# A nanobody against a Pontibacter DUF429 protein

This site on a DUF429 domain-containing protein from Pontibacter posed a mixed chemical problem: aromatic side chains lay near charged groups and loops offering backbone hydrogen bonds. All structures and binding effects here were computed and would need testing by experiment.

Target sequence: MDDTHMGIDFGAKLAGTTAVAMVRDGALRLWQSEKGKDADSWLLYLIAELQPKVIFLDAPLSLPKVYAREAFTTASDFFYRQADREVQAMSPMFIGGLTARAIKLRTQLAAQGIAVLETYPSQANRLLFPHLQGYKKSLAALPTYAGALQGLLSCPLPIPPANWHQVDAILAWNSSYRHLHHQAILYGDPKEGVVIV

Starting nanobody: QVQLQESGGGSVQAGGSLTLSCAASGYPFSFLNIGWFRQAPGKENEGVAAITGKDGITTYADSVKGRFTISRDNAKDTVYLRMNSLKPEDTAIYYCASGIDDEEVDDHEEYWGQGTQVTVSS

Modelled complex:
């Protein structure tokens, strides 16, 4: 049973858009933060209750290599990691507040023996559902995606996702499943930080 | 919907100066982290300088440190790139770009201007 890993769509602190997916009682369960309340405190509380060993987080967990203090680096890109360019992700520097919160979260959880790895649900969607339309652009597409996920996932999804944040959490969970089963694809330079899908 | 408009490009001789402007609208300016990027013919897009919305923290590419200065004027919702000691290799289309960094809004989109040409002749 793959009940030791968690997928997180990491949203803005107060937006109510942080969503979590994890297997409990043989089925994939979903949680979401509340608008106007601190999602980081809520997430830490939830993680303490659920006790995952591995988390796949949809947020930047590293900065471009140029920010490393190694004397021998020749890197010159201050905005994009190789991983960002490979998966067509936004620069972590444009969402610095979110990036800082994500790295802080990983640091805190590492002290508790919980591994946090970076994933990117938009890339998962491109790999898994190249034939589907409307990802994160139309609520009308949500039922089609829910059906596709129920057919794809390695475990039951008894309650369909209510929004795209929950879809992204499920996709993050699926990437952690693929990783544990040696099916994941790694993007980027290991010395800079990788995105695992 | 953040909208960005660059201006101030043009042609100068090597050693000259130009100041580029990036006017922002469509979102409260203090939530915008804004960077300048450039793309020379046949080259990849590269970051030049950036300034955060909240604290005004600046970052520069090594190739422009000491020659370029980024600043923001919150009264005019405008970011500036002052370029001194220009070299022929600074010739490029310069773009400003932004992301929204707001604790209450989940927006993961990059917003780009249309670009302004800078040409430095030897």
């Amino acid at each position: 049973m793959d009940d030791t890993h968690m997928g997180i769509d990491f949203g803005a602190k107060l937006a109510g858009t942080t969503a979590v997916a994890m297997v409990r009682d043989g089925a994939l369960r979903l949680w979401q933060s509340e608008k106007g309340k601190d999602a980081d405190s809520w997430l830490l509380y939830l993680i303490a209750e659920l006790q995952p060993k591995v988390i796949f987080l949809d947020a930047p967990l590293s900065l471009p290599k140029v920010y490393a203090r190694e004397a021998f680096t020749t890197a010159s890109d201050f905005f994009y990691r190789q991983a960002d360019r490979e998966v067509q992700a936004m620069s972590p520097m444009f969402i610095g507040g979110l990036t800082a919160r994500a790295i802080k979260l990983r640091t805190q959880l590492a002290a508790q023996g919980i591994a946090v790895l970076e994933t990117y649900p938009s890339q998962a969607n491109r790999l898994l559902f190249p034939h589907l339309q409307g990802y994160k652009k139309s609520l009308a597409a949500l039922p089609t995606y829910a059906g596709a996920l129920q057919g794809l996932l390695s475990c039951p999804l008894p309650i369909p996702p209510a929004n795209w944040h929950q879809v992204d959490a499920i996709l993050a969970w699926n990437s952690s499943y693929r990783h544990l089963h040696h099916q994941a694809i790694l993007y980027g330079d290991p010395k800079e930080g990788v995105v695992i899908v | 919907q953040v909208q960005l408009q660059e201006s101030g490009g043009g042609s100068v001789q090597a050693g000259g100066s130009l100041t580029l402007s990036c006017a922002a609208s469509g979102y409260p300016f203090s939530f915008l982290n804004i960077g300048w990027f450039r793309q020379a013919p046949g080259k990849e897009n590269e970051g030049v300088a950036a300034i955060t919305g909240k604290d005004g923290i600046t970052t520069y590419a090594d190739s422009v440190k000491g020659r370029f200065t980024i600043s923001r004027d919150n009264a005019k919702d405008t970011v500036y790139l002052r370029m001194n000691s220009l070299k022929p290799e600074d010739t490029a289309i310069y773009y400003c770009a932004s992301g929204i960094d707001d604790e209450e809004v989940d927006d993961h989109e990059e917003y780009w201007g249309q670009g302004t040409q800078v040409t430095v002749s030897s």

Both chains were numbered sequentially, with no antibody scheme. Each variant was built on the current lead, the best design up to that point, and compared with it.

## CDR3 and the surface around F94

The first variant combined I100F and D101Y in the binder's CDR3. I100 had grazed target F94 and I95, while D101 had rested on I95 and hydrogen-bonded to the G97 backbone. The predicted interaction was weaker than the starting design's, with no reliable pose. Added bulk or the loss of aspartate's hydrogen bond may have been responsible.

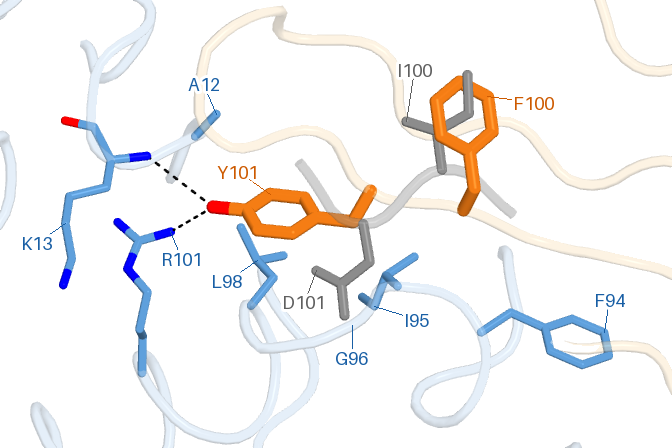
D101Y and I100F near target F94, I95 and G96, with old side chains gray, new ones orange and target residues blue. Dashes in these pictures mark polar contacts in a single prediction; the text counts only contacts that most of the models share.

A97S and E110A altered CDR3 residues that both lay against target F94; E110 also contacted Y80 and M90 and hydrogen-bonded to Y80 and the S91 backbone. This variant was predicted to bind worse, and its placement was uncertain. Alanine could not supply glutamate's hydrogen bonds, a plausible cost.

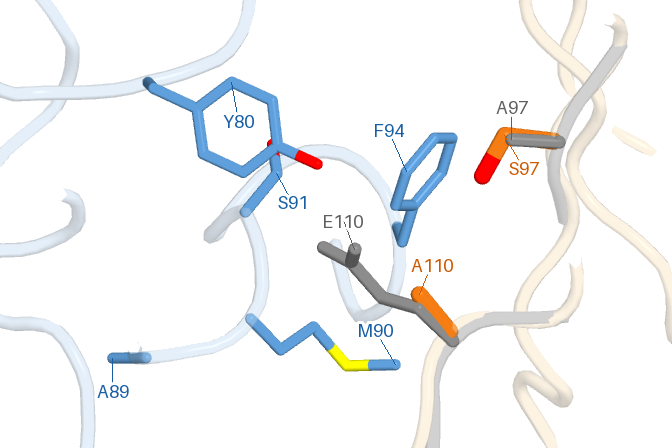
E110A and A97S overlaid on the earlier pose, near target Y80, S91 and F94.

I34V shortened a CDR1 residue without steady target contact, and V105T changed a CDR3 residue skimming target A12 and A15. Computed affinity improved greatly, and the variant became the lead. V34 brushed F94 and T105 brushed A12. Binder N33 now also leaned on F94, and D101 added a hydrogen bond to the G96 backbone, suggesting that the loops had settled more closely.

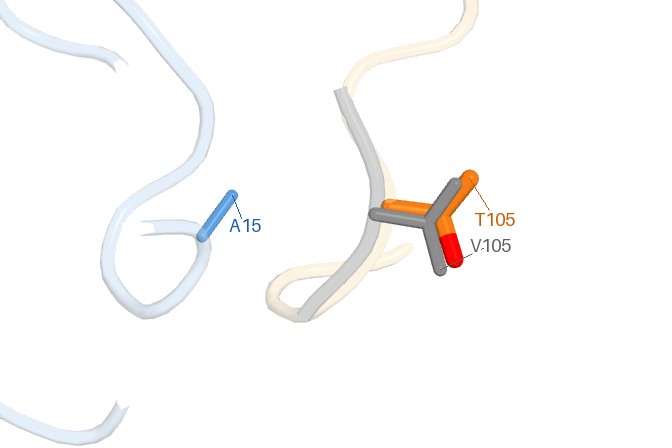
V105T beside target A15.

## CDR1 and the G11–T17 loop

G35K in CDR1 accompanied D106Y. G35 had lightly touched target F79 and F94; D106 had lain against G11 and T17, hydrogen-bonding to the latter. The pair seemed to hurt modelled binding badly and left no dependable pose. Either larger side chain could have crowded the interface.

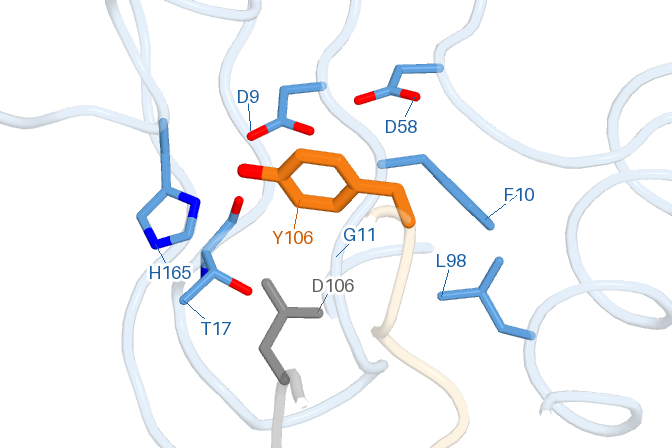
D106Y overlaid on the earlier pose, near target G11, T17 and H165.

G99P and D106L replaced a CDR3 glycine grazing target M90 and F94 and, again, the partner of T17. Affinity was expected to fall sharply, and the binder could not be placed with confidence. Leucine's side chain could not hydrogen-bond, and proline may have distorted the loop.

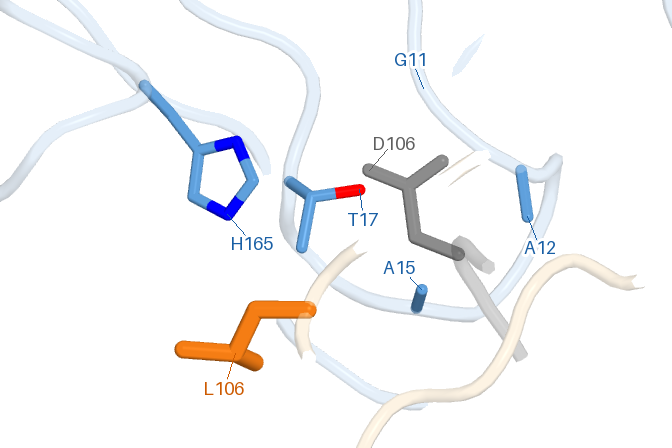
D106L overlaid on the earlier pose, near target G11, A12 and T17.

N33Y and G35S both lay in CDR1. N33 had contacted target F94 and hydrogen-bonded to its backbone, while G35 sat close to F79 and F94. The modelled interaction was much weaker than the lead's, without a trustworthy pose. Space beside those rings may have been too tight for larger residues.

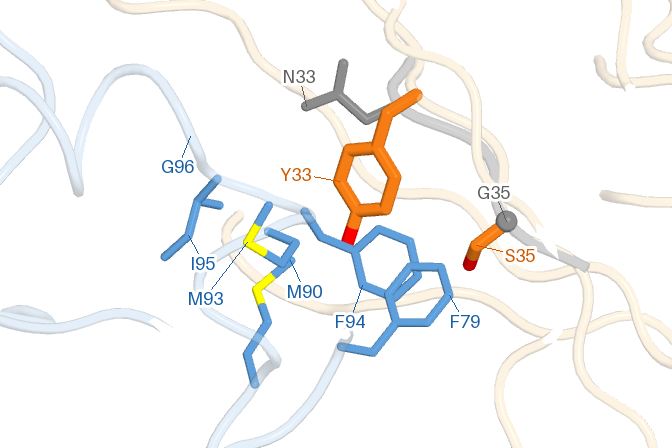
N33Y and G35S overlaid on the earlier pose, near target F79, M93 and F94.

V34T changed a residue at the edge of target F94. Its companion, E103R, reversed the charge of a CDR3 residue that lay against K13 and made backbone-to-backbone hydrogen bonds with K13 and L14. The variant was predicted to bind far worse, in no well-defined orientation. Repulsion between arginine and K13 was one possible cause.

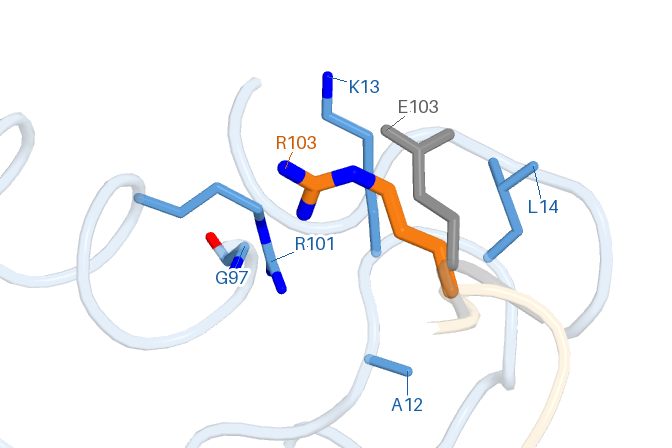
E103R overlaid on the earlier pose, near target K13, L14 and R101.

## Position 108 and its surroundings

H108K was made alone, at a CDR3 histidine that had only skimmed target F10, M90, I95 and L98. Computed affinity improved, and this variant took the lead. K108 formed a salt bridge with D9 and a hydrogen bond to the F10 backbone, while framework N45 regained an earlier backbone hydrogen bond to target R85. Lysine's long, flexible chain apparently carried a positive charge past the hydrophobic residues to an acidic partner.

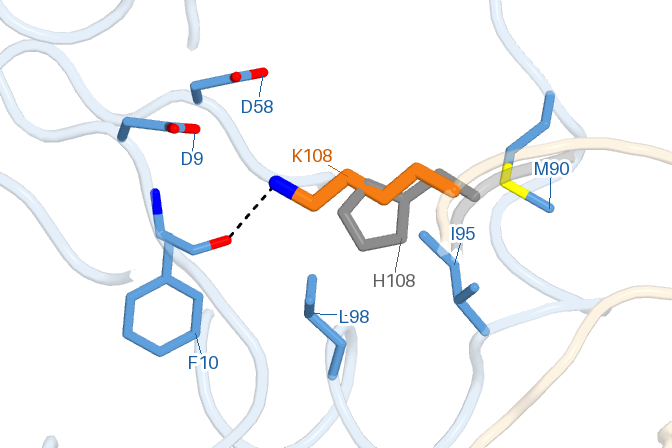
H108K among target D9, F10, D58 and L98.

D101S and E103L removed acidic side chains from CDR3. D101 had hydrogen-bonded to the target backbone at G96 and G97, and E103 to that at K13 and L14. The pair appeared very damaging to predicted binding, and no convincing pose emerged. Serine may have been too short to reach, or K13 may have needed an acidic neighbor.

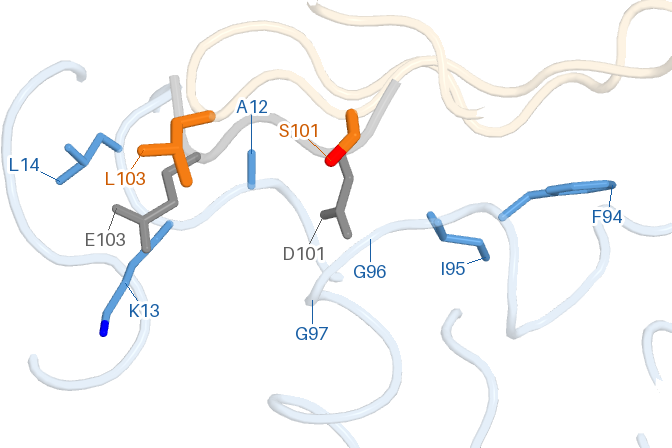
E103L and D101S near target K13, L14, G96 and G97.

A50Y enlarged a CDR2 residue resting on target F79, and I100W enlarged one grazing F94 and I95. Affinity was expected to drop steeply, with the pose again unresolved. Either ring might have exceeded the available room.

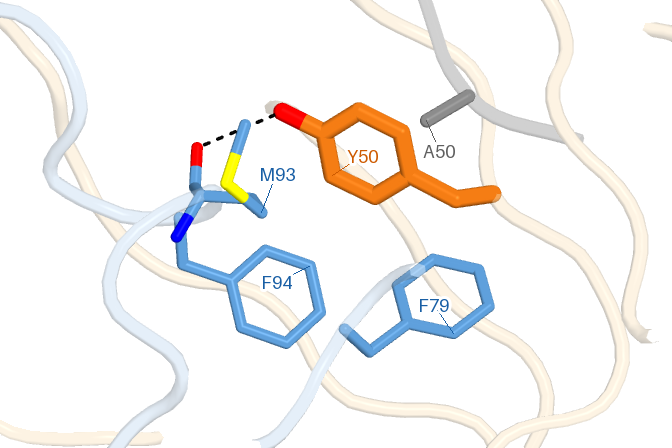
A50Y near target F79, M93 and F94.

E103D shortened the acid beside target K13, while T105Y replaced a threonine lightly touching A12 and A15. The predicted interaction was stronger, and both substitutions were carried forward. D103 kept the backbone pairing with K13 and L14, Y105 still only skimmed the alanines, and binder N45 lost its bond to R85. These contacts did not explain the gain.

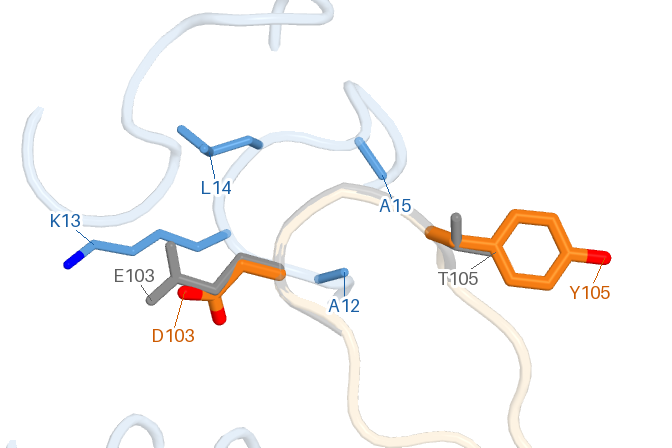
E103D and T105Y along target A12, K13, L14 and A15.

Y105F removed a hydroxyl near target A12 and A15. Alongside it, K108W replaced the lysine, which in this lead formed salt bridges with D9 and D58 and bonded to the F10 backbone. The variant was predicted to bind worse. F105 kept its light contacts, and W108 settled against G11, I95 and L98. Binder D106 traded packing on G11 and A12 for a hydrogen bond to the A12 backbone. Hydrophobic contact probably failed to repay the lost charge pairing.

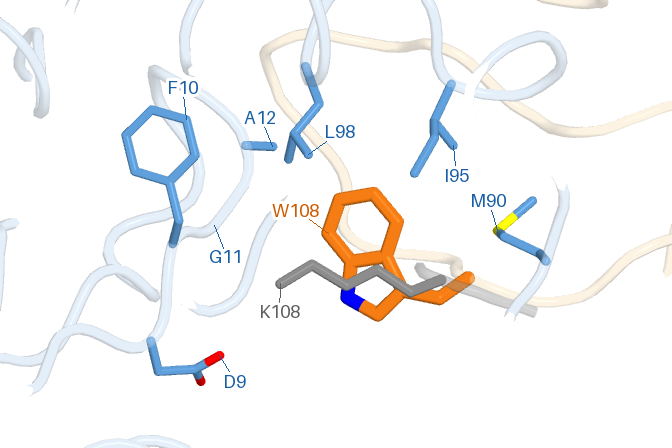
K108W among target D9, G11, I95 and L98.

K108Y changed only that lysine, the partner of target D9, D58 and F10. Computed affinity declined. Y108 lay against I95 and L98 and hydrogen-bonded to the A12 backbone, and binder D106 shifted as before. With no second substitution involved, the result supported the inference that this position preferred a cation to an aromatic ring.

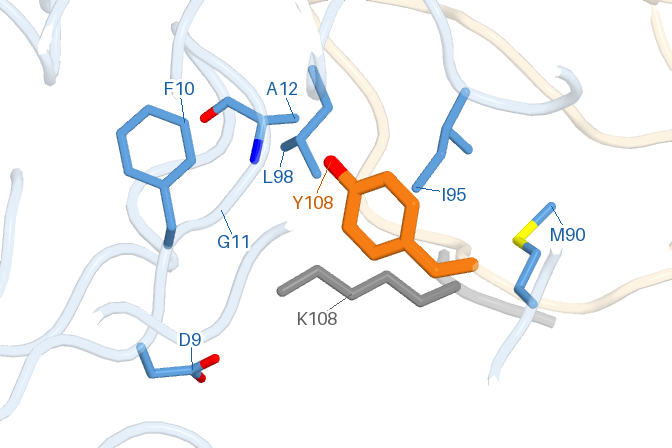
K108Y among target D9, A12, I95 and L98.

## CDR2 at F79 and the acidic stretch of CDR3

A50L lengthened the residue on target F79, and E104D shortened a CDR3 residue lying against L14. Together they appeared to help modelled binding and gave a new lead. Both positions kept their partners. Leucine may have covered the F79 ring more fully, although its effect was not separated from that of D104.

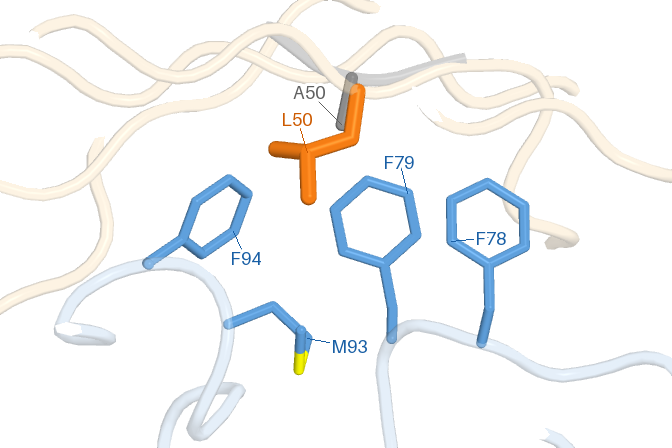
A50L beside target F78, F79 and F94.

L50V trimmed the side chain on target F79, and S98T enlarged a CDR3 serine just touching F94. Affinity was expected to decrease greatly. Both contacts persisted, and binder D103 gained packing on L14, so the contacts left the loss unexplained. Valine and threonine both branch near the backbone, which may have fitted poorly.

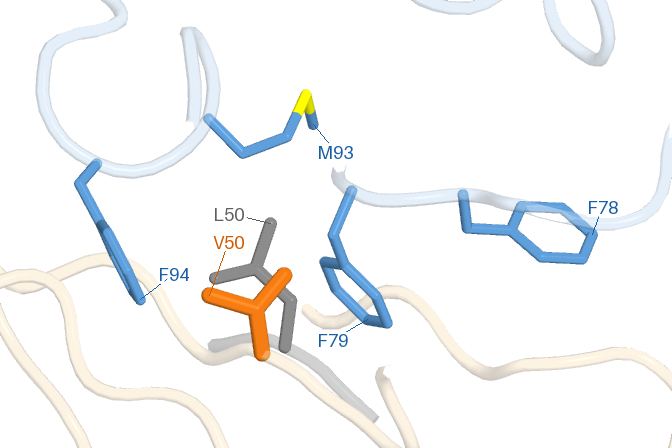
L50V beside target F78, F79 and F94.

D103I and D106T replaced the aspartate paired with target K13 and L14 and the one lying against G11, A12 and T17. The predicted interaction was far weaker than the lead's, and the pose was unreliable. Losing either carboxylate could have loosened CDR3's hold on this loop.

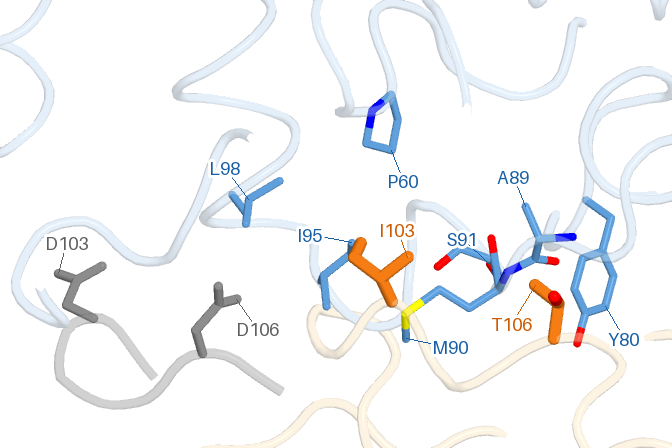
D103I and D106T overlaid on the earlier pose, with target Y80, M90, I95 and L98 drawn.

## The interface as a whole

The best design carried I34V, A50L, E103D, E104D, V105Y and H108K. It had a confidently modelled interface and was predicted to bind far better than the start.

Final sequence: QVQLQESGGGSVQAGGSLTLSCAASGYPFSFLNVGWFRQAPGKENEGVALITGKDGITTYADSVKGRFTISRDNAKDTVYLRMNSLKPEDTAIYYCASGIDDDDYDDKEEYWGQGTQVTVSS

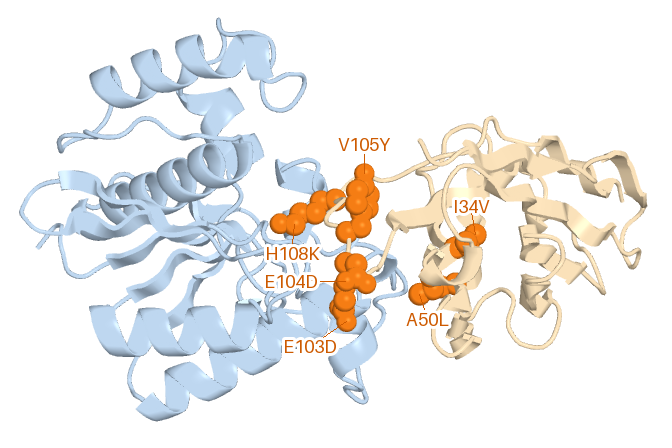
The final complex, with the target pale blue, the binder pale orange and side chains differing from the start as orange spheres.

The predictions favored a hydrophobic face against target F78, F79, Y80 and F94, supplied by binder F37, L50, T59 and A97, with N33 and E110 adding hydrogen bonds. Acidic CDR3 residues suited the neighboring surface: D101 at the G96–G97 backbone, aspartate or glutamate at 103 beside K13, D104 against L14, and D106 at T17. The clearest preference was for lysine at 108, within reach of target D9.

The predictions disfavored aromatic replacements for that lysine, loss of the acids at 101, 103, 106 or 110, and larger residues at 33, 35, 99 or 100. Variants with tyrosine or valine at 50 also fared poorly. Apart from K108Y, these warnings came from paired substitutions, so the contribution of each position remained uncertain.